# Designing a minibinder against a Holdemania DUF2479 protein

A loop tyrosine is the landmark of this site on the DUF2479 domain-containing protein from Holdemania. It follows a proline and a phenylalanine, with an isoleucine-rich patch and an available strand edge nearby.

Target sequence: MNYIIGEKKYAGIRIKSVTGEPFYIKEASFELSRDGVVVLSDVCKIDRQKQILYAYLAPADPGKYQLEFTYTIGIEDIKARFGVIVRC

Starting binder, 87 residues: QIIEATFDLKKRIKNAIKKGPEIAKEYLLNLMQPAEGDSDPPSKKFVDKFFDFFIKQVKKSKLSKKKKKEIIKIAKKIQKKARKLNQ

Every structure and binding outcome here is a prediction from a modelled interface, and none is measured.

The starting binder pairs its strand with target R14 through V18 and lays its second helix against target I73, G74 and I75. A binder loop meets the tyrosine, Y24, and the third helix covers target P22. Each mutant is made from the current lead, meaning the best design so far.

## F7W and D38A

When F7W and D38A are introduced, the predicted complex is far weaker, with no reliable pose. Binder F7 normally sits among target I15, F23, I73 and I78, where tryptophan may be too bulky. Alanine also cannot make binder D38's salt bridge to target R48 or its hydrogen bond to target Y24. Either mutation could be responsible.

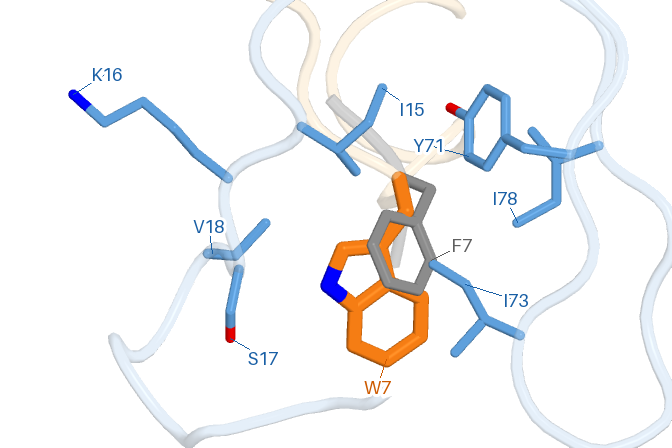
F7W near target I15, I73 and I78, with the old side chain gray, the new one orange and target residues blue. Dashes in these pictures mark polar contacts in a single prediction; a bond that most other predictions lack is treated as absent in the text.

## F7E and Y27H

With F7E and Y27H, the complex is expected to form far less readily. The binder cannot be placed confidently, but burying a carboxylate in the greasy pocket around binder position 7 would probably be costly. Histidine may also fail to replace binder Y27, which lies along target G74 and I75 and hydrogen bonds to E76.

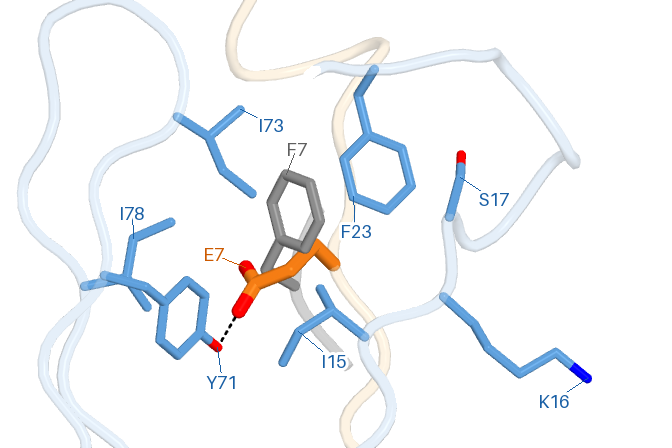
F7E among target I15, F23, I73 and I78.

## A5M and T6R

Computed against the current lead, A5M with T6R is negative for binding. Binder A5 pairs through its backbone with target R14 and K16, while neighbouring T6 only grazes the target. Longer side chains might disturb this pairing, though the mutant's pose is too uncertain to tell.

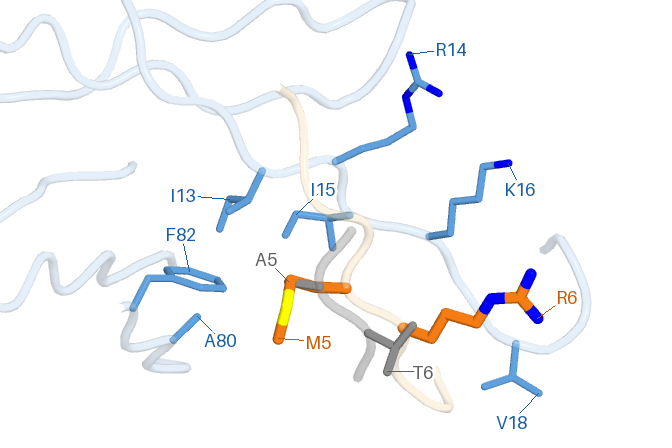
A5M and T6R beside target R14, I15 and K16.

## D8H and D38E

With D8H and D38E in place, the binder is predicted to bind worse. Its new H8 rests against target V18. In the binder's later loop, E38 keeps the salt bridge to target R48 but loses the hydrogen bond to Y24, so the extra methylene may spoil the geometry. Binder Q1 also loses its backbone bond to target G12.

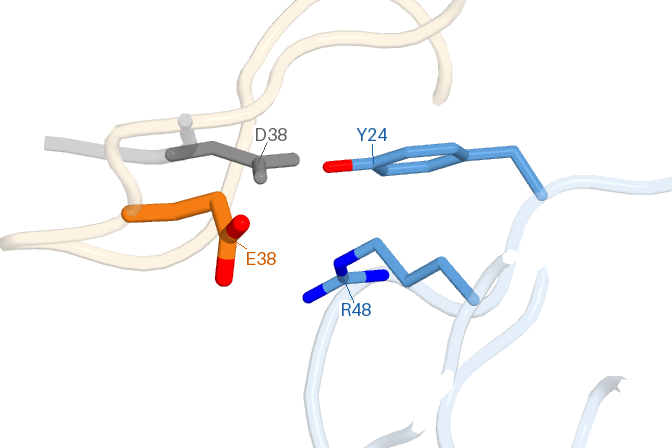
D38E with target Y24 and R48.

## N30M and Q33D

When N30M and Q33D are introduced, predicted binding is about the same, and neither is kept. Methionine preserves the second helix's packing against target G74 and I75 but gives up a hydrogen bond to target K26. Binder D33 forms a salt bridge with that same lysine, so the changes may offset each other.

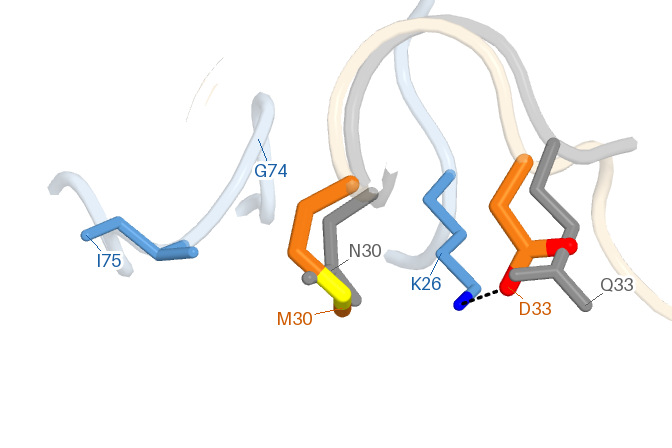
N30M and Q33D near target K26, G74 and I75.

## F7V and D40S

Upon mutation to F7V and D40S, the complex is expected to form less readily, and no dependable pose emerges. Binder D40 only brushes target R48 and Q49, which puts more suspicion on F7V. Valine is hydrophobic but probably too short to fill the space the ring occupies.

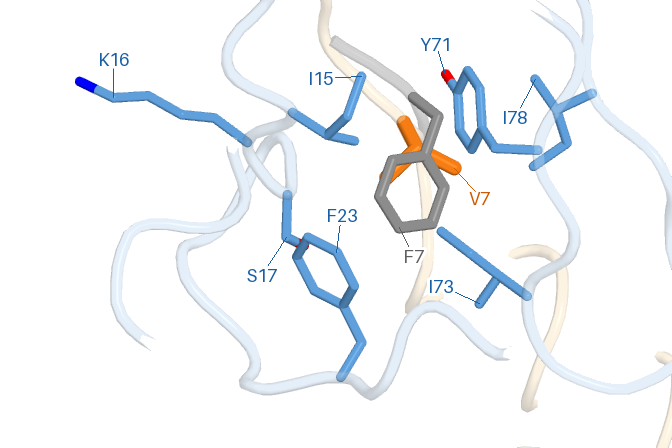
F7V among target I15, F23, I73 and I78.

## Q1Y and Q33M

The computed effect of Q1Y with Q33M is negative for binding. At the binder's N-terminus, tyrosine loses the backbone hydrogen bond to target G12 and makes little contact in return. Binder M33 stays peripheral, near target Y24. Both may add hydrophobic surface without finding anywhere to bury it.

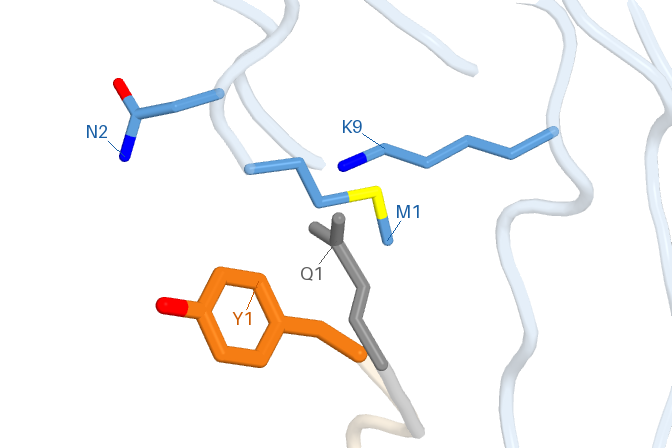
Q1Y with target M1, N2 and K9.

## R12K and P34W

With R12K and P34W in place, modelled binding is worse and the pose is uncertain. R12, on the binder's first helix, lies against target I78 and forms a salt bridge with E76. Lysine keeps the charge but lacks the flat guanidinium group. Replacing binder P34 could also loosen the loop beside target Y24.

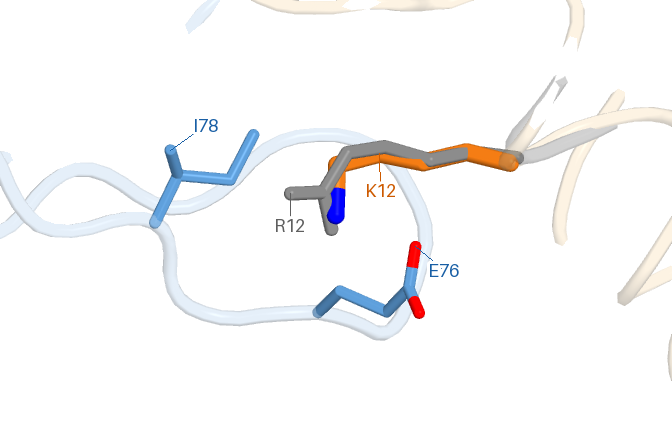
R12K beside target E76 and I78.

## R12A and F50W

When R12A and F50W are introduced, the predicted complex is weaker, again without a trustworthy pose. Alanine cannot pair with target E76, and tryptophan may crowd target P22, which binder F50 touches from the third helix. The two effects cannot be separated.

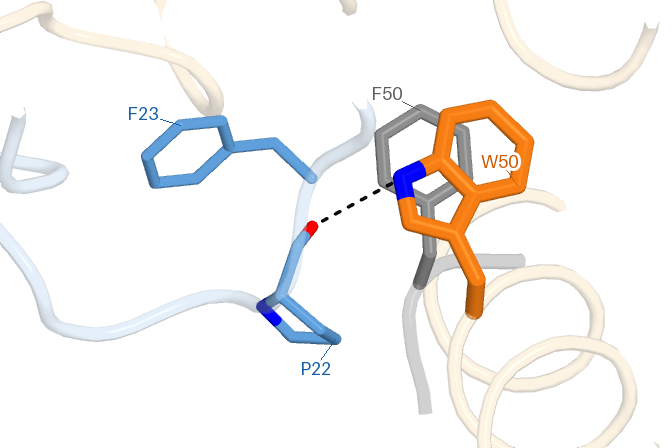
F50W beside target P22 and F23.

## I3Q and D40E

With I3Q and D40E, the complex is expected to form about as readily, so the starting design remains the current lead. Binder Q3 retains the packing against target M1 and F82 and the backbone bonds to G12 and R14, suggesting that a polar residue is tolerated here. Binder E40 gains a backbone hydrogen bond to target Y24, while binder Q1 loses its bond to target G12.

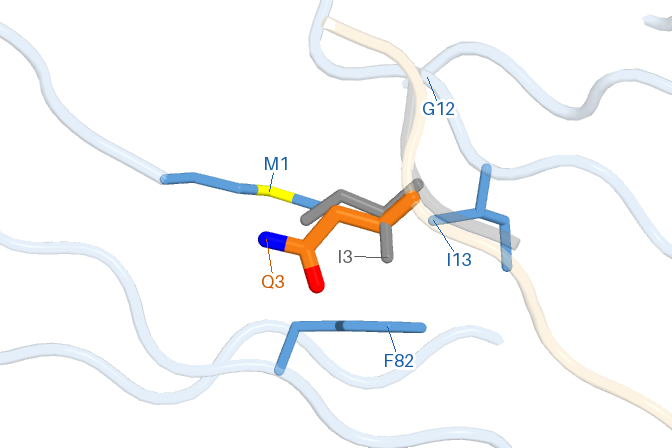
I3Q near target M1, G12 and F82.

## L31Q and K49S

Computed against the current lead, L31Q with K49S is strongly positive for binding, and both are carried forward. On the binder's second helix, L31 touches target I73 and G74, whereas glutamine lies against target Y24 and hydrogen bonds to its backbone. On the third helix, S49 largely withdraws from target P22.

Elsewhere, binder K10 gains a salt bridge to target E21 and binder F46 reaches target Y24, although binder Y27 lets go of target E76. An amide satisfying a backbone polar group is an appealing explanation, but neither mutation is tested alone.

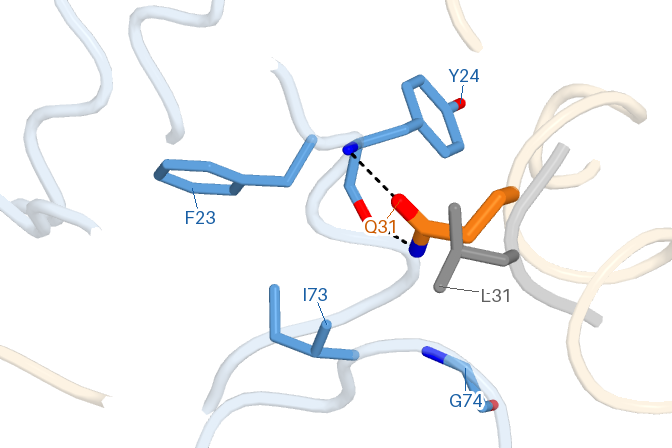
L31Q with target F23, Y24, I73 and G74.

## I3N and Q33F

With I3N and Q33F in place, the binder is predicted to bind better, and both join the current lead. Binder N3 still touches target M1 and F82 but loses the backbone bond to G12. Binder F33 gives up a backbone bond to target K26 and makes little contact.

These local changes do not explain the gain. Loop rearrangement may contribute: binder D40 now makes backbone hydrogen bonds to target Y24 and R48, while binder A35 and D38 lose their bonds to that tyrosine.

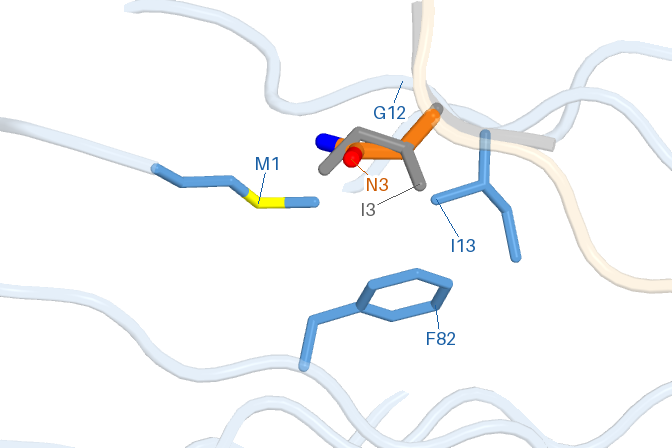
I3N near target M1, G12 and F82.

## P42V and F53E

When P42V and F53E are introduced, the predicted complex is weaker. Valine keeps the binder loop's contact with target Y24, though it lacks proline's rigidity. On the third helix, F53E puts a carboxylate beside target E21, where a neutral ring sat, so repulsion is a likely cost.

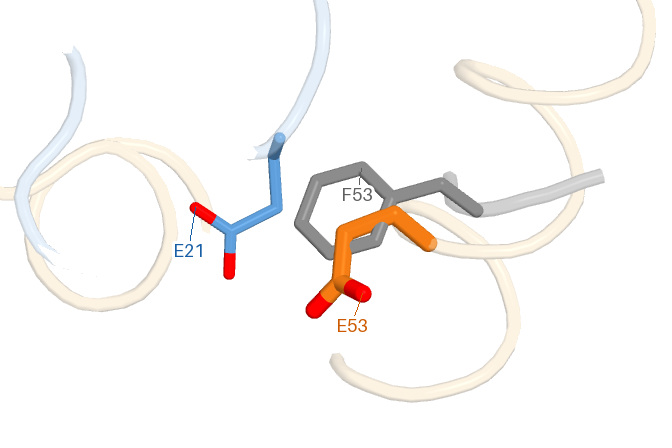
F53E beside target E21.

## E4D and F46W

Upon mutation to E4D and F46W, the complex is expected to form far less readily. Binder D4 keeps the salt bridge to target K16, and binder W46 still covers target P22, F23 and Y24, so the direct contacts leave the drop unexplained. Binder K10 does lose its salt bridge to target E21, perhaps because the larger ring or shorter acid shifts the binder.

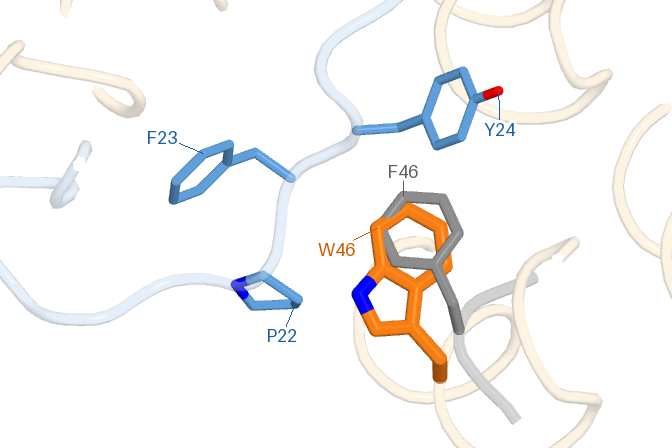
F46W against target P22, F23 and Y24.

## N3I and F46L

The computed effect of N3I with F46L is negative for binding. Restoring binder I3 brings back the backbone bond to target G12. Binder L46 reaches target P22 and Y24 but misses F23, and the salt bridge to target E21 goes. Leucine may cover this patch less well, though the reversion could also contribute.

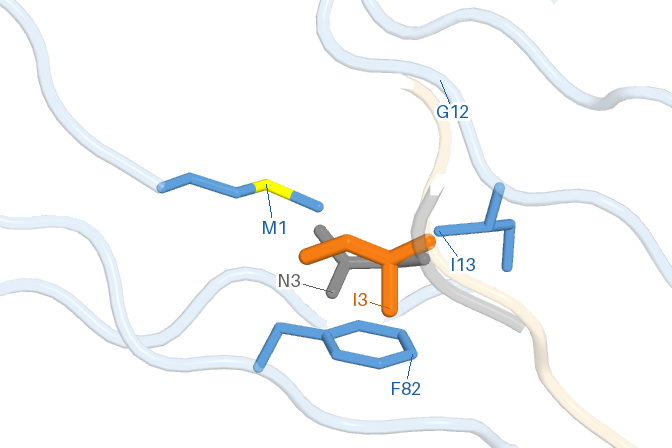
N3I near target M1, G12 and F82.

## A35P and F46D

With A35P and F46D in place, modelled binding is far worse. In the binder loop, proline trades alanine's contacts with target K26 and E27 for one with Y24. Binder D46 retains only target P22, losing both aromatic partners. A small, charged side chain is probably a poor match for that surface.

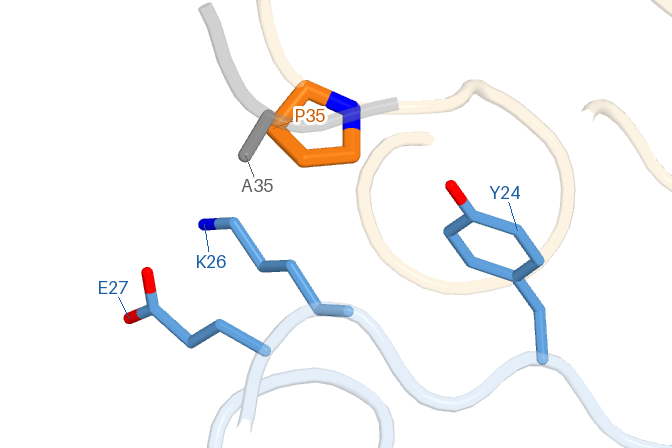
A35P near target Y24, K26 and E27.

## Q31G and A35P

When Q31G and A35P are introduced, the predicted complex is far weaker. Glycine removes the hydrogen bond to the backbone of target Y24 and may destabilize the binder's second helix. Binder P35 only skims that tyrosine. This fits a useful role for binder Q31, but both mutants containing A35P fare poorly, so proline may share the blame.

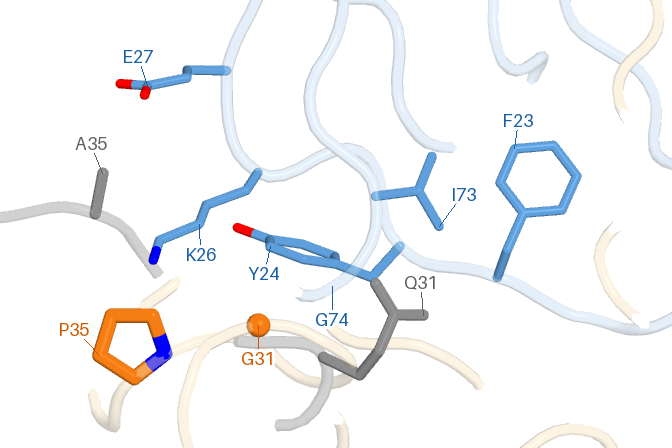
Q31G and A35P with target Y24, K26, E27 and G74.

## D38L and F46D

With D38L and F46D, the complex is expected to form far less readily. Binder L38 exchanges the salt bridge to target R48 for contact with Y24, while binder D46 hardly reaches even target P22. This second large loss with F46D suggests that the aromatic patch needs covering, although the missing salt bridge may matter too.

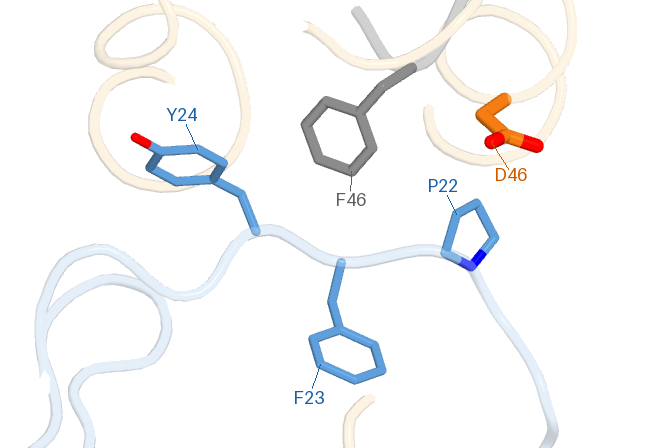
F46D beside target P22, F23 and Y24.

## The best design and what this target wants

The best design carries I3N, L31Q, Q33F and K49S. It is predicted to bind far better than the start, with a confidently modelled interface.

Final sequence: QINEATFDLKKRIKNAIKKGPEIAKEYLLNQMFPAEGDSDPPSKKFVDSFFDFFIKQVKKSKLSKKKKKEIIKIAKKIQKKARKLNQ

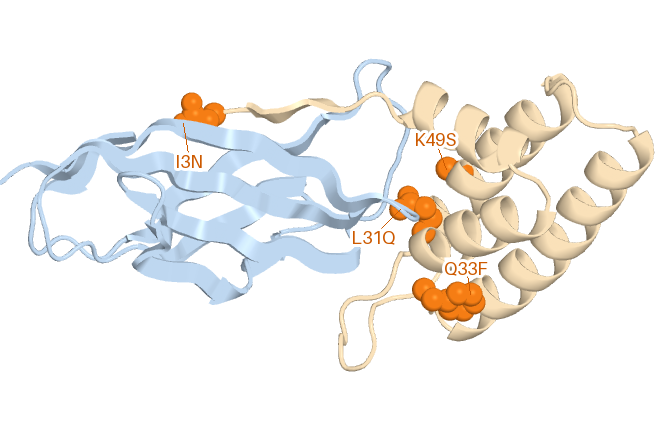
The final complex, with the target pale blue, the binder pale orange and the mutated side chains as orange spheres.

The predictions favor a binder strand paired with target R14 through V18, plus two phenylalanines: binder F7 in the isoleucine-rich pocket and binder F46 across target P22, F23 and Y24. They also favor amides on the second helix, where binder N30 and Q31 reach the backbone of target G74 and Y24. Around these, binder E4, K10 and R12 complement target K16, E21 and E76, and binder D38 and D40 pair with target R48. Binder position 3 accepts a polar side chain.

Because the mutations come in pairs, advice on single positions is an inference. With that caveat, the predictions favor keeping arginine at binder position 12 and avoiding larger, smaller or acidic replacements at 7 and 46, glycine at 31, proline at 35, and an acid facing target E21.